# Design review: an antibody Fv against a Psychroflexus lumazine-binding protein

The starting design is an antibody Fv that sits across strands and adjoining loops of its target, a lumazine-binding protein from Psychroflexus. Every structure and every effect on binding described here is computed, not measured.

Target sequence: MKKAISIAVLLFFSSWQIHAQTADEVVDSFFEALNSKDHQTLGALCLDDMQLHTLSLSDEIVLNSQSKQGFIEGVKSIPEETEIFEKIISKESIVTEHLAQYTLPYSFYVNDKRSHTGINVISLLKTKQGWKISYIADTRKKS

Starting design: VH: QVQLVQSGAEVKKPGASVKVSCKASGYFAVTEFIHWVRQAPGQGLEWMGYIVFHAGRKKYNEKFRGKATMTSDTSASTAYMELSSLRSDDTAVYYCARGDYRTDALDYWGQGTTVTVSS VL: DIVMTQSPSTLSASVGDRVTITCKASQDIDYDLAWYQQKPGKAPKLLISDADSLESGVPSRFSGSGSGTEFTLTISSLQPDDFATYFCQQTYDLRATFGQGTKLEIK

This is the structural model for those sequences.
């Protein structure tokens, strides 16, 4: 019974192909999760020690730094009735076997009102658990 | 080259429904906003709502809630607007239009679909 | 909720005239305003975005100005091709509301 189960499991998994996400799919999933305020999925896509830097360019140049936990708690704190949407304008990337970088110009909306625009840079590493986001930097210009 | 090509003119009787299509060609975008705008004969432009192709996210002008239903078929790069329970004052040209990524101004317009409702 | 009000509703002018069309917003919309030209039987054409930025291919005799609640479209020297209906539209939010239009006619 154990030996038959082990053999069937191997054949069964090859028939059920579990597709590891590509770096591209991780980036797409990140914005889908952000836009639905799915903080659990956001957390799963990122390394535990992920850092974020935001440079605000409006009236004064202001640098804000936050941890993954700070980012996730920020998303959790958004009221349920508040709609957010990050519109990705284009996608430029360098993808290697274990390291990827994405440059992503964007516009951000709160309740259908354009709040700011900017550029994201997202870095990813291919770990034993698959591709994970390791760093995010973004700029913001109030529109 | 971005183009929005709409379905042809429709003549309908009161109480019927109509489904107008808007096919985007030349460029596809995951986050493309398609707006619907109507223009009754001799009148101005009236915003009806928008739909995001791939997300299915949509917003209606409250005036058209229950009258208009927007949908999309991402595999066909086509947005649709269905008007139900047609009345003579639904006679208009219906446009689809794309919002510019940076400014949200409507930089590309379909050619318009004339819907005529008469007995 | 943002109401756009154009004036005048109809404007009669001659070739070579300078004309100005006004658009007022019911609230501060910063510079988030577009102008469109529409000829009979045709879809509208975007002329100006962000209150004063001419779209590619639009003649330099067209200009826009204003911010906040009051905006203008100016045609410095009318040409025969300019007789059309003009619409303003707020781009402050995605609800794309339009002014009622200004019909520019030959005098």
């Amino acid at each position: 019974m154990k030996k038959a189960i082990s053999i069937a499991v191997l054949l069964f998994f090859s028939s059920w192909q579990i597709h590891a996400q590509t770096a591209d799919e991780v980036v797409d999933s990140f914005f889908e999760a952000l836009n639905s305020k799915d903080h659990q999925t956001l957390g799963a896509l990122c390394l535990d020690d992920m850092q974020l830097h935001t440079l605000s360019l409006s009236d004064e140049i202001v640098l804000n730094s936050q941890s993954k936990q700070g980012f996730i708690e920020g998303v959790k704190s958004i009221p349920e009735e508040t709609e957010i949407f990050e519109k990705i304008i284009s996608k430029e990337s360098i993808v290697t076997e274990h390291l990827a970088q994405y440059t992503l110009p964007y516009s951000f909306y709160v309740n259908d009102k354009r709040s700011h625009t900017g550029i994201n840079v997202i870095s990813l590493l291919k770990t034993k658990q698959g591709w994970k986001i390791s760093y995010i930097a973004d700029t913001r210009k109030k529109s | 080259q971005v183009q929005l090509v709409q379905s042809g003119a429709e003549v309908k009787k009161p109480g019927a429904s109509v489904k107008v299509s808007c096919k985007a060609s030349g460029y596809f975008a995951v986050t493309e906003f398609i707006h619907w705008v109507r223009q009754a004969p001799g009148q101005g432009l009236e915003w009806m709502g928008y739909i995001v192709f791939h997300a299915g996210r949509k917003k209606y002008n409250e005036k058209f809630r229950g009258k208009a239903t927007m949908t999309s078929d991402t595999s066909a790069s086509t947005a649709y607007m269905e008007l139900s329970s047609l009345r003579s004052d639904d006679t208009a040209v219906y446009y689809c239009a794309r919002g510019d990524y940076r400014t949200d101004a409507l930089d590309y317009w379909g050619q318009g679909t004339t819907v005529t409702v008469s007995s | 909720d943002i109401v756009m009000t154009q004036s005048p509703s109809t404007l009669s002018a001659s070739v070579g005239d300078r004309v100005t069309i006004t658009c007022k917003a019911s609230q501060d919309i910063d510079y988030d305003l577009a102008w469109y030209q529409q000829k009979p039987g045709k879809a509208p054409k975007l002329l100006i975005s962000d209150a004063d930025s001419l779209e590619s291919g639009v003649p330099s005799r067209f200009s826009g100005s204003g911010s906040g609640t009051e905006f203008t479209l100016t045609i410095s020297s009318l040409q025969p091709d300019d007789f059309a209906t003009y619409f303003c539209q707020q781009t402050y939010d995605l609800r794309a509301t339009f002014g009622q239009g200004t019909k520019l006619e030959i005098k």

Numbering runs sequentially along each chain, without an antibody scheme. Heavy-chain Thr31, Phe33, Val52 and Arg57 gather around target Phe85, while heavy-chain Tyr50 and Lys59 engage target Asp112. Light-chain CDR3 lies along target Asp112 and Lys113, and target Arg114 pairs with both heavy-chain Asp104 and light-chain Asp32. Each variant makes one swap in the template, meaning the best design so far.

## Around target Arg114

Tyrosine in place of light-chain Asp32 is predicted to be helpful, and this variant becomes the template. A salt bridge to target Arg114 gives way to packing against Arg114 and Ser143, while heavy-chain Asp104 gains a salt bridge to target Lys87. Since Asp104 already offers the arginine a countercharge, an aromatic surface may serve it better than another acid.

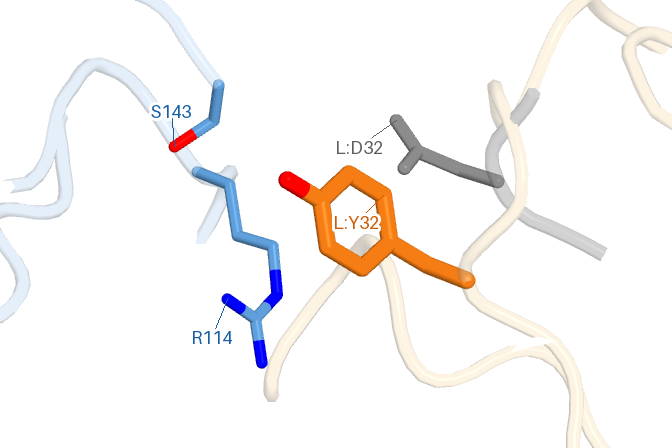
Tyrosine (orange) in place of light-chain Asp32 (gray), with target Arg114 and Ser143 in blue. Dashes in these pictures mark polar contacts in a single prediction; the text counts only contacts that most of the models share.

Lysine in place of heavy-chain Asp104 is predicted to be very harmful. The aspartate bridges target Lys87 and Arg114 and hydrogen bonds to target Tyr109, whereas the variant cannot be placed reliably on the target. A positive charge between two basic residues is the likely cause.

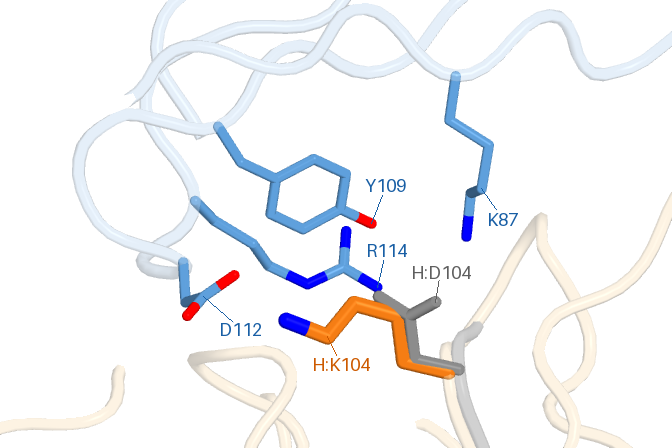
Lysine in place of heavy-chain Asp104, overlaid on the template's pose near target Lys87, Tyr109 and Arg114.

## The helical rim

Lysine in place of heavy-chain His54 is predicted to be harmless but brings no gain, so the template stands. The histidine has no lasting contact, and the lysine only grazes target Asp28, apparently too lightly to matter.

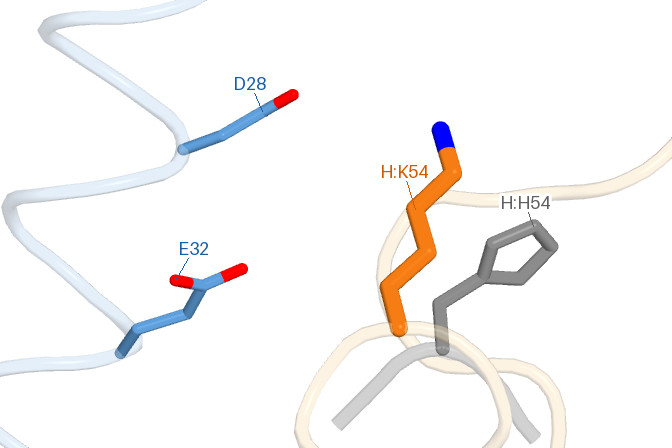
Lysine in place of heavy-chain His54, with target Asp28 and Glu32.

## The stretch from target Asp112 to Arg114

With glutamate in place of light-chain Arg95, the predicted effect is neutral, and the swap is not kept. Arginine rests against target Asp112; glutamate brings a like charge near that residue but forms a salt bridge with target Lys113. Attraction and repulsion may roughly cancel.

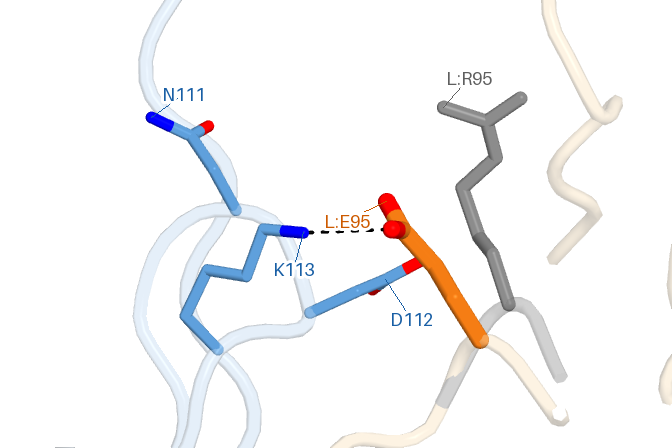
Glutamate in place of light-chain Arg95, with target Asn111, Asp112 and Lys113.

Putting lysine in place of light-chain Tyr32 is predicted to do serious harm. Lysine still lies against target Arg114, but sets a positive charge beside it and gives up target Ser143. Backbone hydrogen bonds to Arg114 from heavy-chain Thr103 and light-chain Thr91 and Tyr92 disappear, suggesting that repulsion unsettles the arginine's whole surroundings.

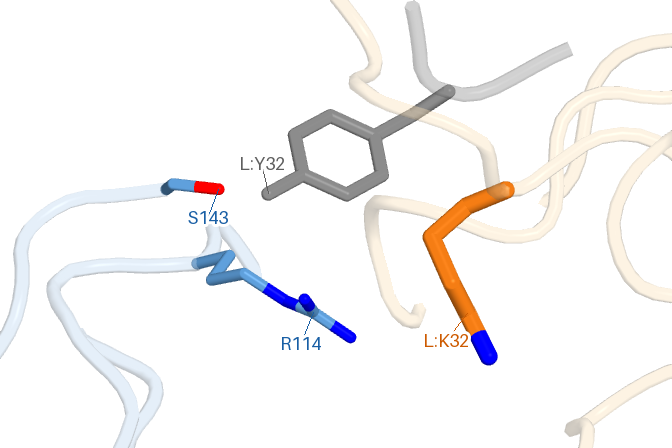
Lysine in place of light-chain Tyr32, with target Arg114 and Ser143.

Aspartate in place of light-chain Tyr92 is predicted to be harmless, leaving the template unchanged. It trades packing against target Arg114 for a salt bridge to target Lys113. The main-chain hydrogen bond between this position and Arg114 survives, which may explain the tolerance.

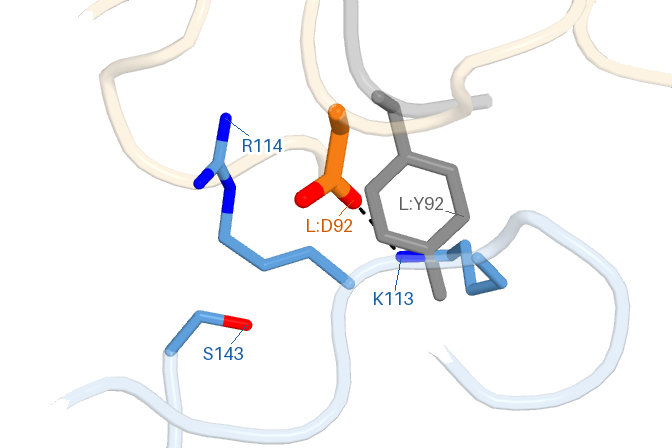
Aspartate in place of light-chain Tyr92, with target Lys113, Arg114 and Ser143.

The variant with lysine in place of light-chain Arg95 is predicted to be very harmful. Contact with target Asp112 fades, and heavy-chain CDR3 loses backbone hydrogen bonds to target Lys87 and Arg114. Lysine keeps the charge, yet glutamate is tolerated here, and the contacts do not fully explain the difference.

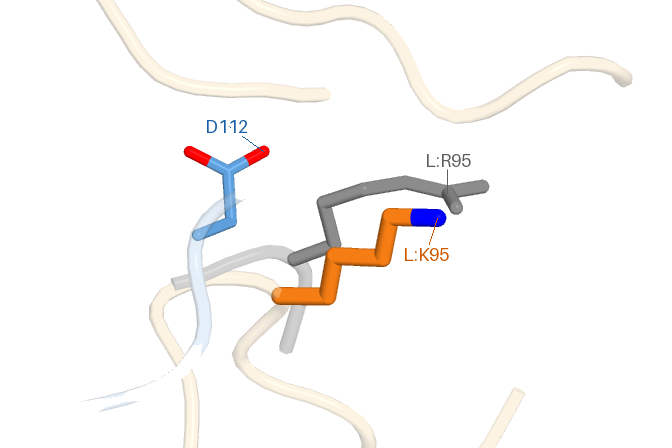
Lysine in place of light-chain Arg95, with target Asp112.

## Between target Phe85 and Asp112

Glycine in place of heavy-chain Arg57 is predicted to be severely harmful. In the template, this arginine forms salt bridges with target Glu83 and Asp112 and leans on target Phe85. With glycine, no dependable binding arrangement emerges, plausibly because both charge and packing are removed.

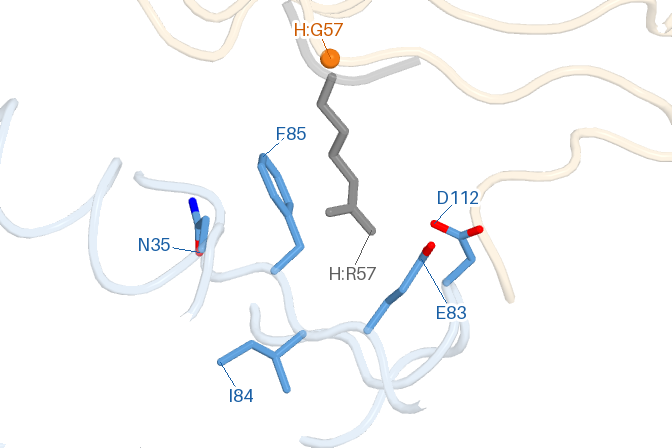
Glycine in place of heavy-chain Arg57, overlaid on the template's pose near target Glu83, Phe85 and Asp112.

Tyrosine in place of light-chain Asp93 is predicted to be harmful. The ring still touches target Lys113, but the salt bridge to it is gone, as is contact with target Asp112. That ion pair seems worth more than relief from having two acids close together.

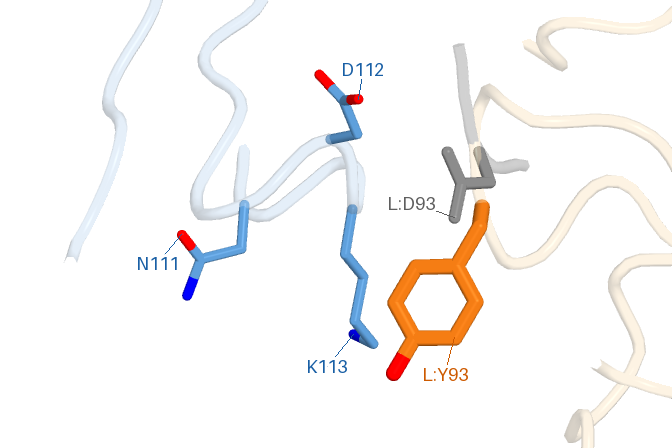
Tyrosine in place of light-chain Asp93, with target Asn111, Asp112 and Lys113.

For glutamine in place of heavy-chain Arg57, the predicted effect is very harmful. Glutamine cannot reproduce the salt bridges to target Glu83 and Asp112, and the modelled complex becomes uncertain. Since a long polar side chain fares poorly just as glycine does, arginine's charge or flat guanidinium group probably matters.

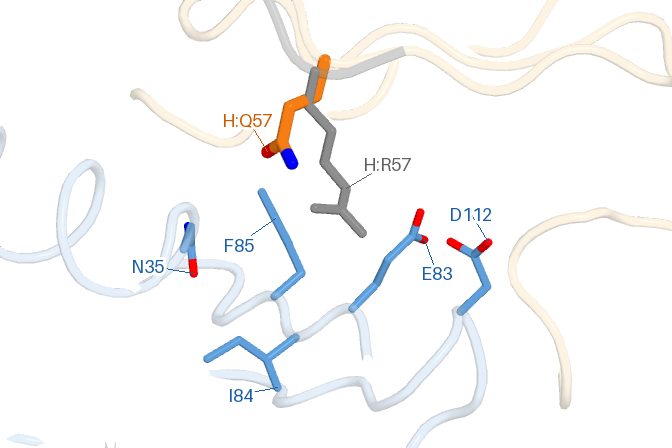
Glutamine in place of heavy-chain Arg57, with target Glu83, Phe85 and Asp112.

Tyrosine in place of heavy-chain Phe33 is predicted to be a harmful swap. Phenylalanine fits against target Phe85 and Lys87, while tyrosine leaves Phe85 and only brushes Lys87. The added hydroxyl may be too bulky or too polar for this spot.

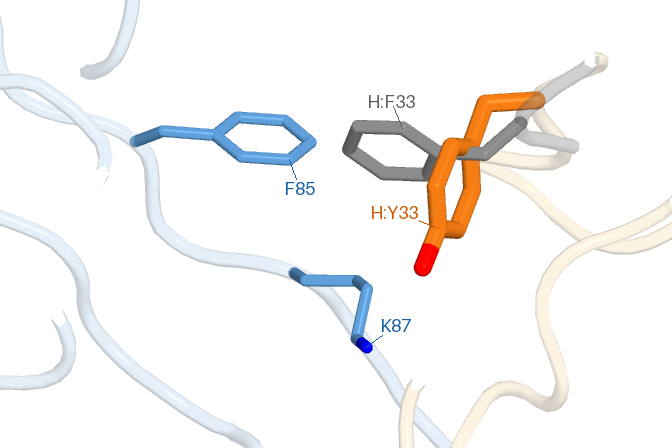
Tyrosine in place of heavy-chain Phe33, with target Phe85 and Lys87.

Aspartate in place of heavy-chain Tyr50 is predicted to do great harm. Tyrosine hydrogen bonds to target Asp112, whereas the variant finds no convincing placement. The shorter, negative side chain would probably repel that same acid.

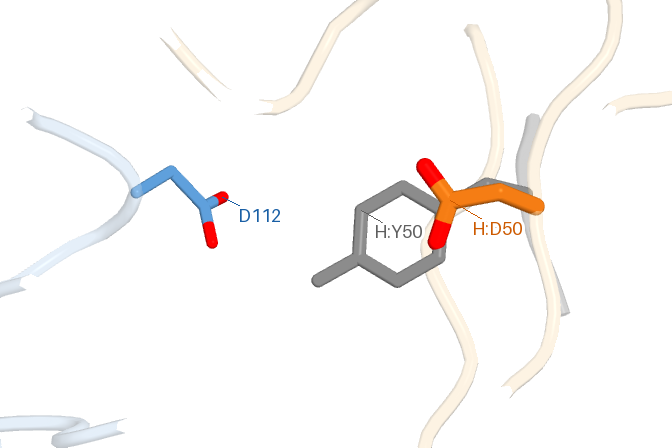
Aspartate in place of heavy-chain Tyr50, with target Asp112.

## The strand from target Phe85 to Ile88

Leucine in place of heavy-chain Ala29 is predicted to be helpful and is carried into the template. Alanine makes no consistent contact, but leucine reaches target Ile88. Nearby, heavy-chain Val30 settles against target Asp28 and Glu32, and heavy-chain Thr31 regains a hydrogen bond to the Ile88 backbone. The larger hydrophobic group appears to seat the loop more fully, outweighing losses such as the salt bridge from heavy-chain Arg57 to target Glu83.

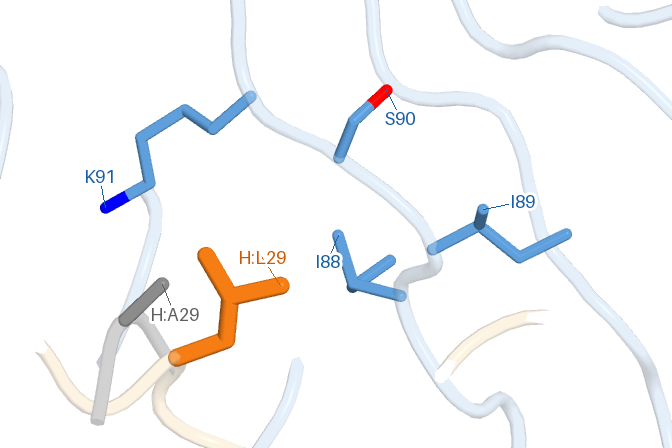
Leucine in place of heavy-chain Ala29, with target Ile88, Ile89, Ser90 and Lys91.

With leucine in place of heavy-chain Phe33, the predicted effect is helpful, and this variant becomes the template. Phenylalanine by now touches only target Phe85, while leucine meets both Phe85 and Lys87. Light-chain Leu94 also reaches Phe85, and heavy-chain Tyr101 recovers its backbone hydrogen bond to Lys87. Together with the tyrosine result, this suggests a preference for a compact nonpolar side chain.

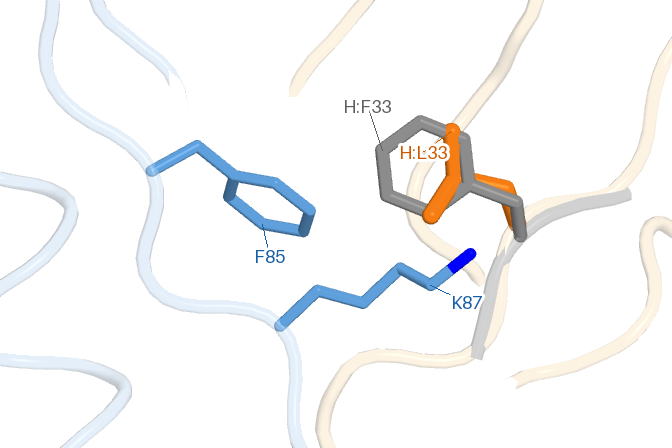
Leucine in place of heavy-chain Phe33, with target Phe85 and Lys87.

## The loop at target Asp112

On this template, lysine in place of light-chain Arg95 is predicted to be harmful. Arginine now makes a salt bridge with target Asp112 as well as resting on it, while lysine scarcely reaches it. Backbone hydrogen bonds around target Arg114 shift too. Arginine's reach and shape may count, though glutamate's earlier tolerance argues against a strict requirement.

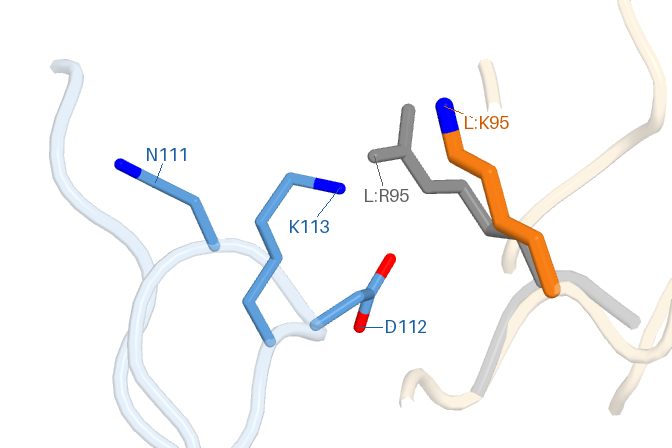
Lysine in place of light-chain Arg95, with target Asn111, Asp112 and Lys113.

## The interface as a whole

The best design carries tyrosine in place of light-chain Asp32 and leucine in place of both heavy-chain Ala29 and Phe33. It is predicted to be far better than the start.

Best design: VH: QVQLVQSGAEVKKPGASVKVSCKASGYFLVTELIHWVRQAPGQGLEWMGYIVFHAGRKKYNEKFRGKATMTSDTSASTAYMELSSLRSDDTAVYYCARGDYRTDALDYWGQGTTVTVSS VL: DIVMTQSPSTLSASVGDRVTITCKASQDIDYYLAWYQQKPGKAPKLLISDADSLESGVPSRFSGSGSGTEFTLTISSLQPDDFATYFCQQTYDLRATFGQGTKLEIK

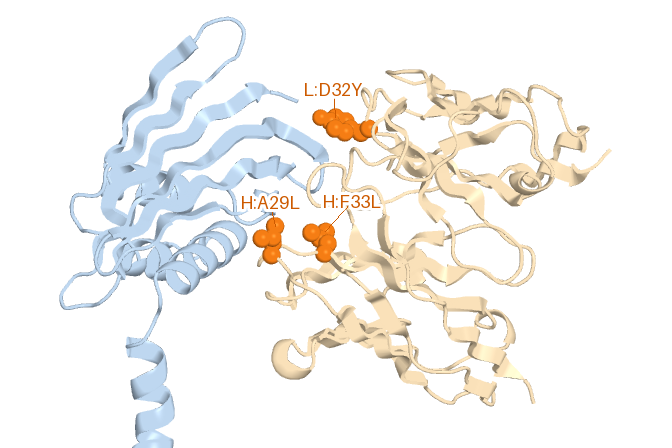
The whole complex, with the target pale blue, the binder pale orange and the swapped side chains as orange spheres.

The predictions favor a binder anchored by three heavy-chain residues: acidic Asp104 between target Lys87 and Arg114, Tyr50 donating a hydrogen bond to target Asp112, and Arg57 beside target Phe85. In the best design, Arg57 bonds to the backbone of target Ile84 without its earlier salt bridges, so its value may go beyond charge.

Around these anchors, they favor leucines at heavy-chain positions 29 and 33 to cover the target strand, and an aromatic ring at light-chain position 32 against target Arg114. Light-chain Asp93 and Arg95 are worth keeping opposite target Lys113 and Asp112, respectively. Heavy-chain position 54 and light-chain position 92 look more forgiving, on one swap each.

The predictions argue against positive charge beside target Arg114, an acid at heavy-chain position 50, and small or neutral replacements for heavy-chain Arg57. They also disfavor two seemingly conservative choices: tyrosine at heavy-chain position 33 and lysine at light-chain position 95.